# A minibinder on the sheet of a Nudix hydrolase domain

The surface in question belongs to a Nudix hydrolase domain-containing protein from Actinomycetes. It comprises a largely nonpolar stretch of β-sheet, the loops around it and the start of a helix. A 65-residue minibinder lies across it.

Target sequence: MDHLARPVSGVGVVLRRDDGRVAIGHRVTAGETPSWSFPGGHLEGAEAPVRTALRELAEETGVVATTGTLFAVCVRTAGSGVTFAVHVPAPAGAELAVTEPHAVDAWTWADPDDLPEPLFAHTAAVQHAWRSPGVQLAGWDLHAVAGGVALDR

Starting binder: MKHRAYNLNSDEEIEVEVDDEILKKEGPKTIQSDDNRILIWKDPSGKTVIAILDPDNQVIAYGEL

Folding the sequences together gives this model.
Amino acid sequence: MDHLARPVSGVGVVLRRDDGRVAIGHRVTAGETPSWSFPGGHLEGAEAPVRTALRELAEETGVVATTGTLFAVCVRTAGSGVTFAVHVPAPAGAELAVTEPHAVDAWTWADPDDLPEPLFAHTAAVQHAWRSPGVQLAGWDLHAVAGGVALDR
Amino acid sequence: MKHRAYNLNSDEEIEVEVDDEILKKEGPKTIQSDDNRILIWKDPSGKTVIAILDPDNQVIAYGEL
Repeated sequence: MDHLARPVSGVGVVLRRDDGRVAIGHRVTAGETPSWSFPGGHLEGAEAPVRTALRELAEETGVVATTGTLFAVCVRTAGSGVTFAVHVPAPAGAELAVTEPHAVDAWTWADPDDLPEPLFAHTAAVQHAWRSPGVQLAGWDLHAVAGGVALDR
Repeated sequence: MKHRAYNLNSDEEIEVEVDDEILKKEGPKTIQSDDNRILIWKDPSGKTVIAILDPDNQVIAYGEL
């Protein structure tokens, strides 16, 4: 992934178990400093962000889900980049598989208020938009999606 | 101009009318994303709105923020 050469537009997926824990993966892509990220990826063609979230979730973790809710849009204030934040309730008994070990070599369920560090920048923005609504995050404009159901804490 | 777009608020296709002057000007916040553009601006009612445009300036996704 060419993380700094072109504008990046993608999704960050909050895959949430009924106990409140969320899926987070350890990025180990060659050429990047390792970091932790939510499932996600780039928008493809005319694909809507919720559909991107569900597709990328299945591709990266093997979890097949049918519904998601866009709850925030995270926009970088300098340079370029946008992440659509999509909540996906985890299916009962969902197990996270490492499907692309050259890019993400581990998945775990973590407390959303105690995520492993360092966080991938776009993941930190999504976490902040979710867990600290209305609080500024340097380098980002964070927008809640109007008319949607707010993701509870 | 009218466009068939995915509604970001509901994930359903809608017909949305967007003033062509907004699509042509530099006034909206514009983010280049591969071959697409993402525009964010205030509509006449004061709501913040977002659109994703393909290379032919067709609005393919639209939503209120």

In the starting model, the binder's Ile38, Ile50 and Ile52 gather around the target's Phe84, and its Leu65 rests against the target's Val73 and His143. All structures and outcomes here come from computational prediction, with nothing measured. Each trial makes substitutions in the template, the best binder so far, and is compared with it.

## The helix and neighboring sheet

Trial 1 puts asparagine in place of Leu8 and tyrosine in place of Ile50. Predicted affinity worsens, and the template stays. Leu8 lies against the target's Pro49 and Leu70, and Ile50 against its Phe84. The variant has no reliable placement; a polar amide or a bulky phenol may fit these nonpolar sites poorly.

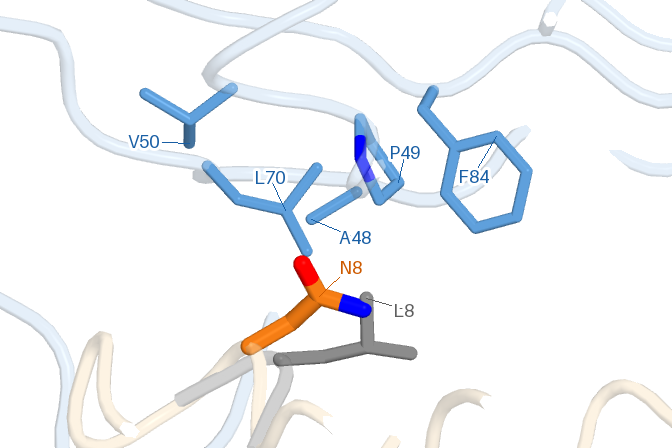
Asparagine for Leu8, overlaid on the earlier pose near target Pro49 and Leu70, with the old side chain gray, the new orange and target residues blue. Here and below, any dashes link polar atoms that lie close in one sampled model; the text counts only contacts that most of the models share.

In trial 2, the binder bearing lysine in place of Tyr6 and glutamate in place of Asp11 is predicted to outperform the template, and replaces it. Tyr6 leans on the target's Ala48, whereas lysine hydrogen-bonds to the backbone of its Ala46. Glutamate, like aspartate, only brushes the target's Arg51, though its greater reach may suit that positive charge.

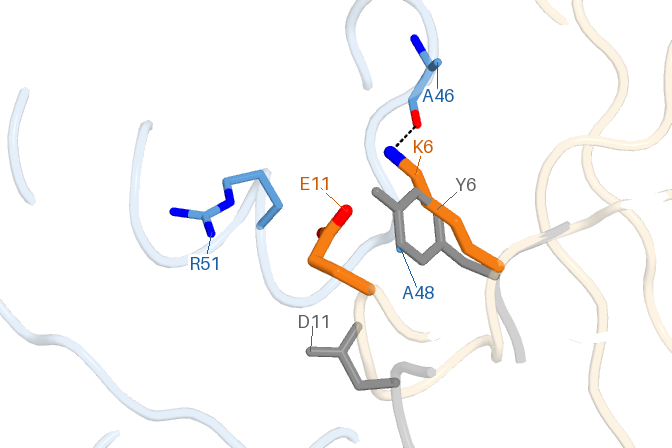
Lysine for Tyr6 and glutamate for Asp11 near target Ala46, Ala48 and Arg51, with the old binder overlaid on the new pose.

Trial 3 introduces aspartate in place of Asn9 and glutamate in place of Ile50, and predicted binding falls steeply. No dependable pose emerges. Asn9 hydrogen-bonds to the backbone of the target's Leu70, and aspartate lacks its donor group. Glutamate would also bring charge against the target's Phe84.

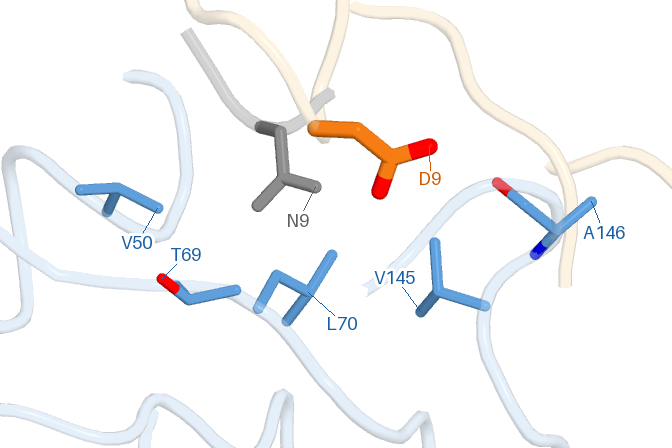
Aspartate for Asn9, overlaid on the earlier pose near target Leu70 and Val145.

## Target Ser9 and the Gly45 loop

Trial 4 tests glutamate in place of Gln32 and tyrosine in place of Ser33. The prediction is favorable, and both enter the template. Ser33 hydrogen-bonds to the backbone of the target's Ser9. Tyrosine instead covers the target's Ser9 and Leu43 and bonds to its Gly45 backbone, as the binder's Asp34 now does too. Position 32 stays peripheral, so the ring is the likelier contributor.

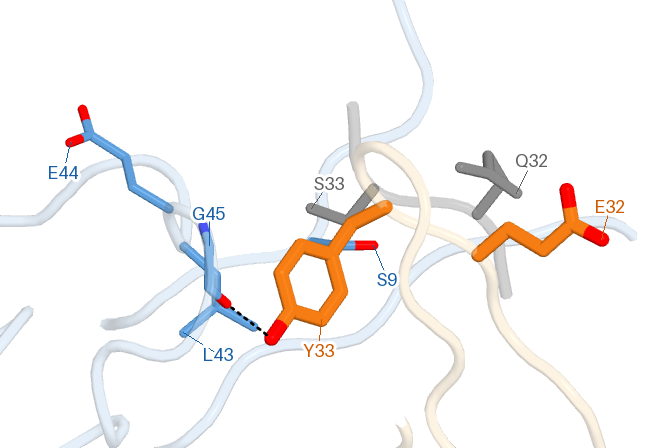
Tyrosine for Ser33 and glutamate for Gln32, with target Ser9, Leu43 and Gly45.

Trial 5 puts leucine in place of Asn9 and tyrosine in place of Ile38. Modelled affinity worsens. Leucine gains contact with the target's Leu70 and Val145, but Tyr38 trades the target's Phe84 for a hydrogen bond to its Ser9. The binder's Tyr33 and Asp34 both lose their bonds to the target's Gly45, suggesting that the new ring disturbs its neighbors.

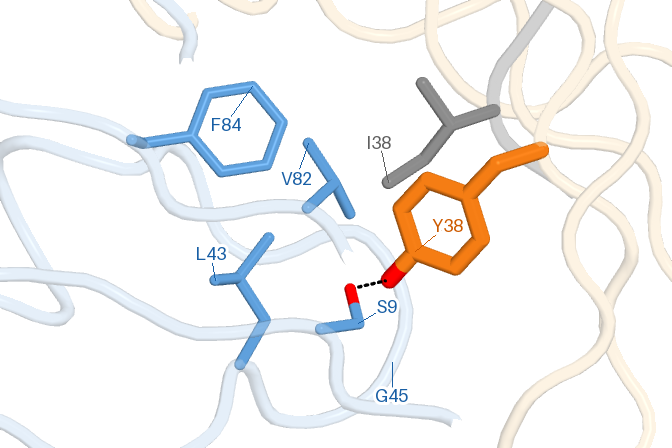
Tyrosine for Ile38, with target Ser9, Gly45 and Phe84.

## The binder's tail and the flanking loops

In trial 6, the binder bearing leucine in place of Gly63 and isoleucine in place of Leu65 is predicted to perform like the template, which is retained. Isoleucine keeps leucine's target partners, Val73, His143 and Val145, while Leu63 just grazes the target's Leu70. Elsewhere, added packing may offset lost hydrogen bonds to the target's Gly45.

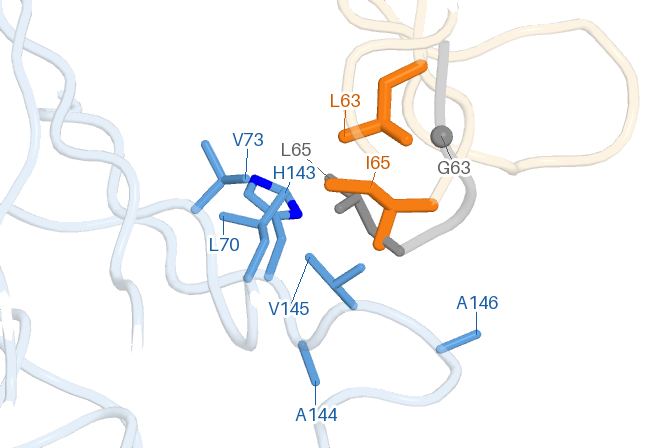
Leucine for Gly63 and isoleucine for Leu65, with target Leu70, Val73 and His143.

With tyrosine in place of Ile38 and isoleucine in place of Leu65, trial 7 sends predicted binding sharply downward and yields no trustworthy pose. Since Ile65 is tolerated in trial 6, suspicion falls on replacing the aliphatic side chain beside the target's Phe84.

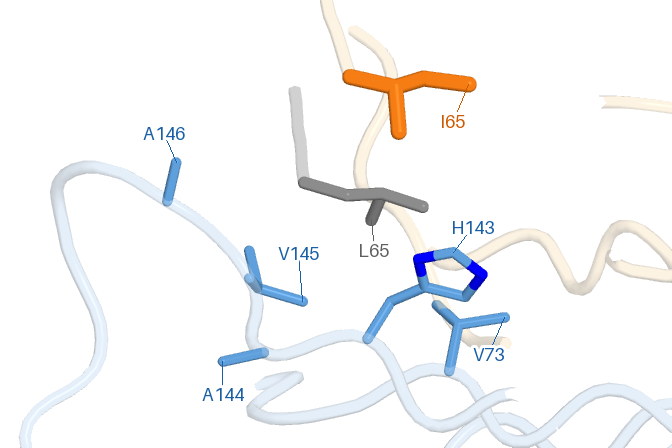
Isoleucine for Leu65, overlaid on the earlier pose near target Val73 and His143.

Trial 8 evaluates isoleucine in place of Tyr33 and tryptophan in place of Glu64. The prediction is strongly unfavorable, with the binder's position uncertain. Isoleucine has no hydroxyl to reach the target's Gly45. Glu64 pairs with the target's Ala146 through backbone atoms, an arrangement that a large indole might disrupt.

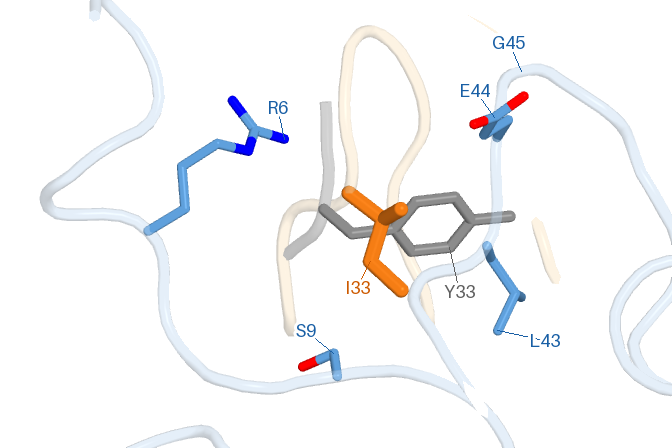
Isoleucine for Tyr33, with target Ser9, Leu43 and Gly45.

Trial 9 puts valine in place of Ala5, phenylalanine in place of Leu8 and isoleucine in place of Leu65. Computed affinity worsens greatly. Ala5 has no lasting target contact, while Leu8 touches the target's Pro49. All three substitutions stay nonpolar, and without a credible pose the contacts cannot explain the loss.

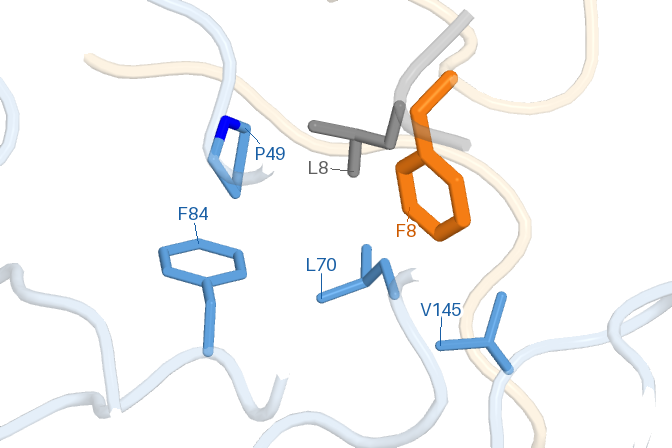
Phenylalanine for Leu8, with target Pro49, Leu70 and Phe84.

## The rim of the interface

In trial 10, the binder bearing leucine in place of Glu32 and arginine in place of Asp34 is predicted to underperform the template badly. It finds no convincing pose. Glu32 hardly meets the target, but Asp34 bonds to its Gly45 backbone. Exchanging a short acceptor for a long cation could upset that loop contact.

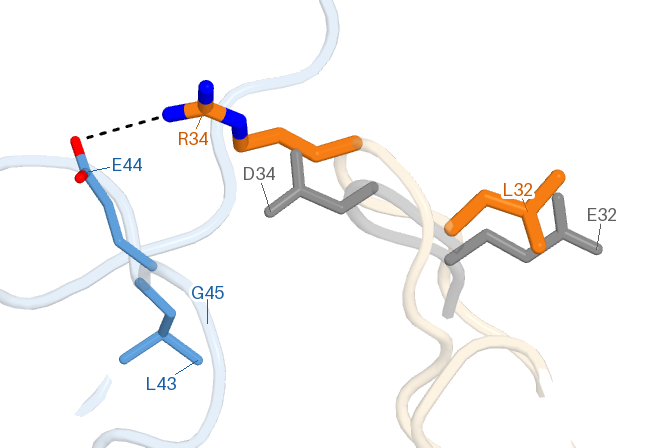
Leucine for Glu32 and arginine for Asp34, with target Leu43, Glu44 and Gly45.

Trial 11 brings isoleucine in place of Asn9 and leucine in place of Ile50, and the predicted direction is downward. Ile9 reaches the target's Val145. Leu50 keeps the target's Phe84 but loses its Val73, and the backbone bond from the binder's Glu64 disappears. The added nonpolar contact apparently does not compensate.

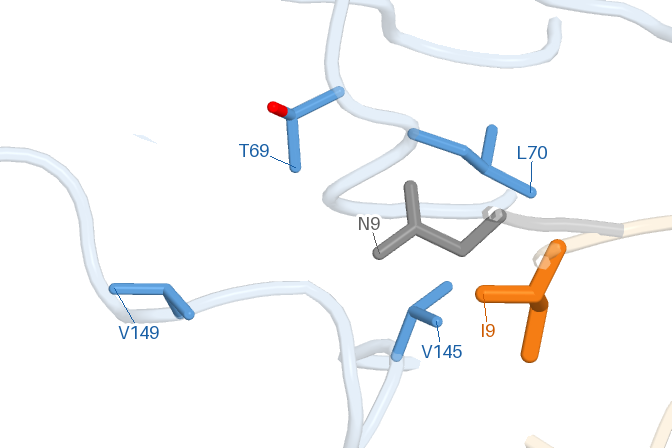
Isoleucine for Asn9, with target Thr69, Leu70 and Val145.

Trial 12 tests aspartate in place of Glu11 and isoleucine in place of Leu65, with an unfavorable prediction. In the current template, Glu11 forms a salt bridge with the target's Arg51; aspartate preserves it but leaves the target's Val50. Ile65 shifts from the target's Val73 toward its Leu70 and Ala72, and Glu64 loses its backbone bond, so the cost may lie in the binder's tail.

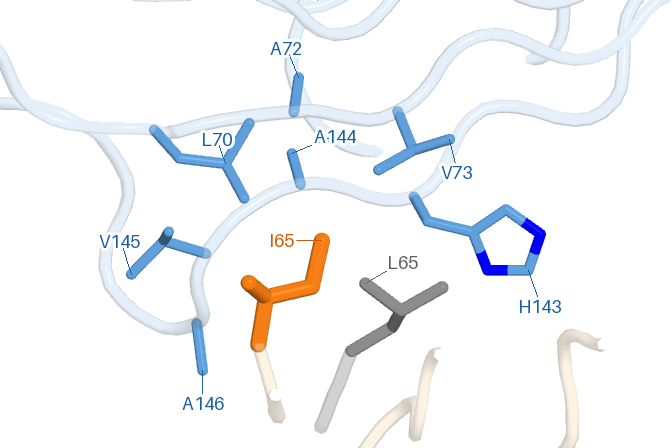
Isoleucine for Leu65, with target Leu70, Ala72, Val73 and His143.

Trial 13 puts valine in place of Ile31 and leucine in place of Glu64. Expected affinity worsens. Valine retains the target's Val82 and adds its Ser80, but the binder's nearby Lys29 loses a bond to the target's Gly79 backbone. Leu64 no longer pairs with the target's Ala146. Either loss could contribute.

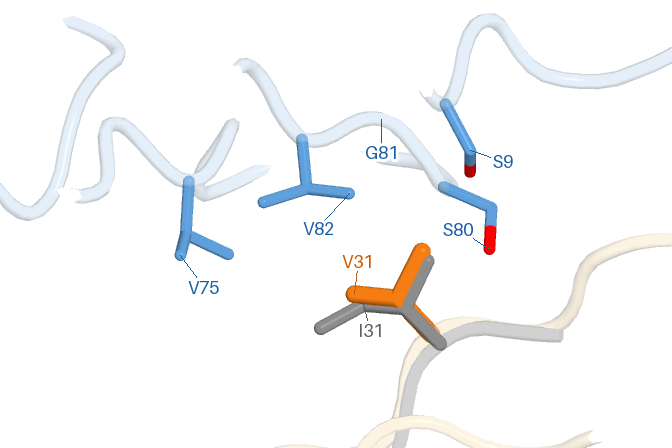
Valine for Ile31, with target Ser80 and Val82.

## Around target Phe84 and Gly45

In trial 14, the binder bearing phenylalanine in place of Leu8 and leucine in place of Gly63 is predicted to outperform the template, and succeeds it. Where Leu8 meets only the target's Pro49, the ring spans its Ala46 through Pro49 and reaches Phe84. Leu63 makes only glancing contact, so the broad aromatic face probably matters more, although trial 9 shows that context counts. The backbone bond from the binder's Glu64 is lost here too, so it seems dispensable.

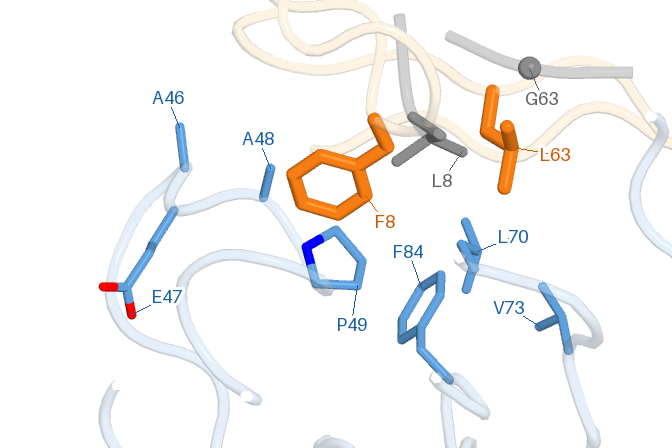
Phenylalanine for Leu8 and leucine for Gly63, with target Ala46, Pro49 and Phe84.

Trial 15 combines valine in place of Thr30, tyrosine in place of Asn36 and isoleucine in place of Leu65. Predicted binding drops far, and the pose moves. Val30 gives up a faint contact with the target's Ser80, while Tyr36 settles on its Gly45 and Ala46. Ile65 keeps only the target's His143, losing Val73 and Val145, which may loosen the tail.

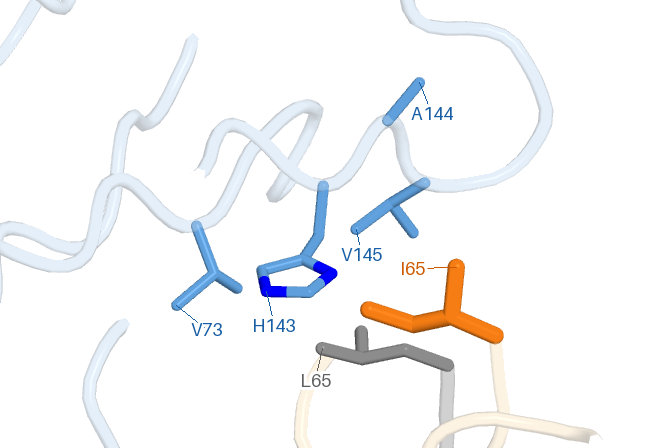
Isoleucine for Leu65, with target Val73, His143 and Val145.

Trial 16 evaluates threonine in place of Asn36, methionine in place of Ile50 and lysine in place of Glu64. The prediction is favorable, and all three are carried forward. Threonine sits closer to the target's Gly45 than asparagine does. Methionine gives up the target's Val73 but keeps Phe84, which the binder's Ile38 regains; the flexible chain may let both fit. Position 64 has no persistent target contact either way.

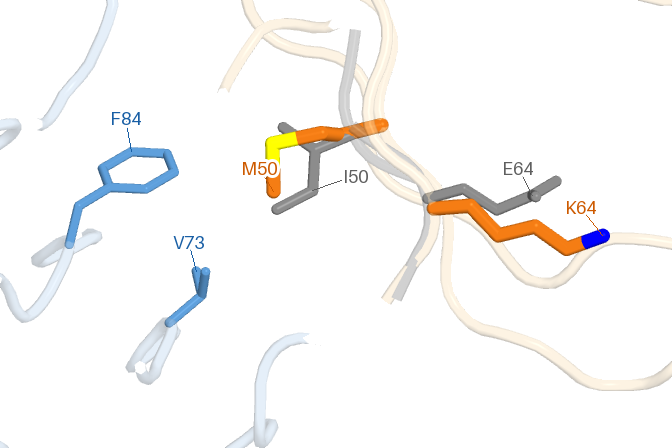
Methionine for Ile50 and lysine for Glu64, with target Val73 and Phe84.

Trial 17 puts leucine in place of Asn9 and tyrosine in place of Ile38 on this newer template. Predicted affinity worsens markedly. Position 9 moves from the target's Leu70 to its Val145. Tyr38 keeps the target's Phe84 and adds Ser9, but the binder's Tyr33 again loses the target's Leu43 and Gly45, as though the two rings compete for space.

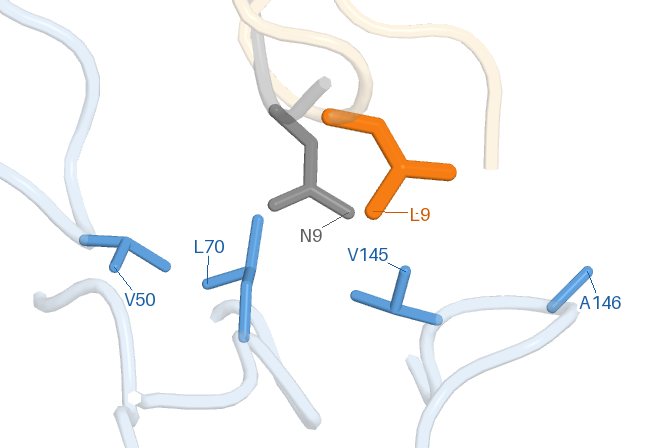
Leucine for Asn9, with target Leu70 and Val145.

In trial 18, the binder bearing tyrosine in place of Thr36 and asparagine in place of Thr48 is predicted to match the template, which stays. Each keeps its predecessor's target partner, Gly45 and His143 respectively, suggesting that these sites tolerate some variety.

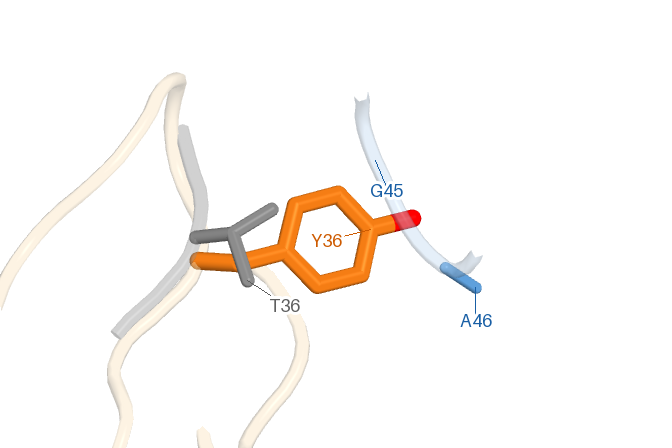
Tyrosine for Thr36, with target Gly45 and Ala46.

With leucine in place of Asn9 and tyrosine in place of Thr36, trial 19 moves predicted binding downward. Tyr36 still covers the target's Gly45, while Leu9 again exchanges its Leu70 for Val145, and the binder's Ile38 loses the target's Phe84. Because Tyr36 is tolerated in trial 18, leucine is the likelier liability.

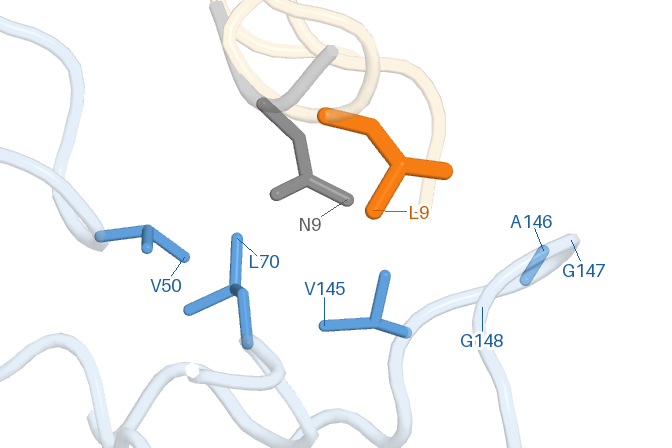
Leucine for Asn9, with target Leu70, Val145 and Ala146.

## The interface as a whole

The best design is that of trial 16, which also carries the substitutions of trials 2, 4 and 14. It is predicted to bind far better than the starting binder, with a confidently modelled interface.

Final binder: MKHRAKNFNSEEEIEVEVDDEILKKEGPKTIEYDDTRILIWKDPSGKTVMAILDPDNQVIAYLKL

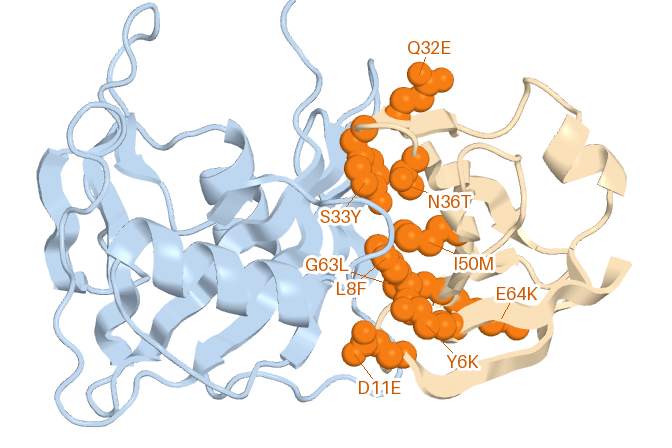
The final complex, with the target pale blue, the binder pale orange and side chains that differ from the start as orange spheres.

The predictions favor a nonpolar center, with the binder's Phe8, Ile38 and Met50 surrounding the target's Phe84. The binder's Ile31 and Ile40 extend that surface over the target's Val82 and Val75, and Leu65 holds the tail against the target's Val73 and His143. At the edges, they favor a tyrosine at binder position 33 that can reach the target's Gly45 backbone, a glutamate at 11 facing its Arg51, and an asparagine at 9 beside its Leu70. The binder's Lys29 adds hydrogen bonds to the target's Arg76 and Gly79 backbone.

Substitutions always come in groups here, so individual credit remains an inference. Still, every variant that replaces Asn9, puts tyrosine at 38, or puts tyrosine or glutamate at 50 is predicted to bind worse, and none with isoleucine at 65 improves. Above all, the predictions discourage added bulk that displaces the binder's Tyr33 from the target's Gly45 loop.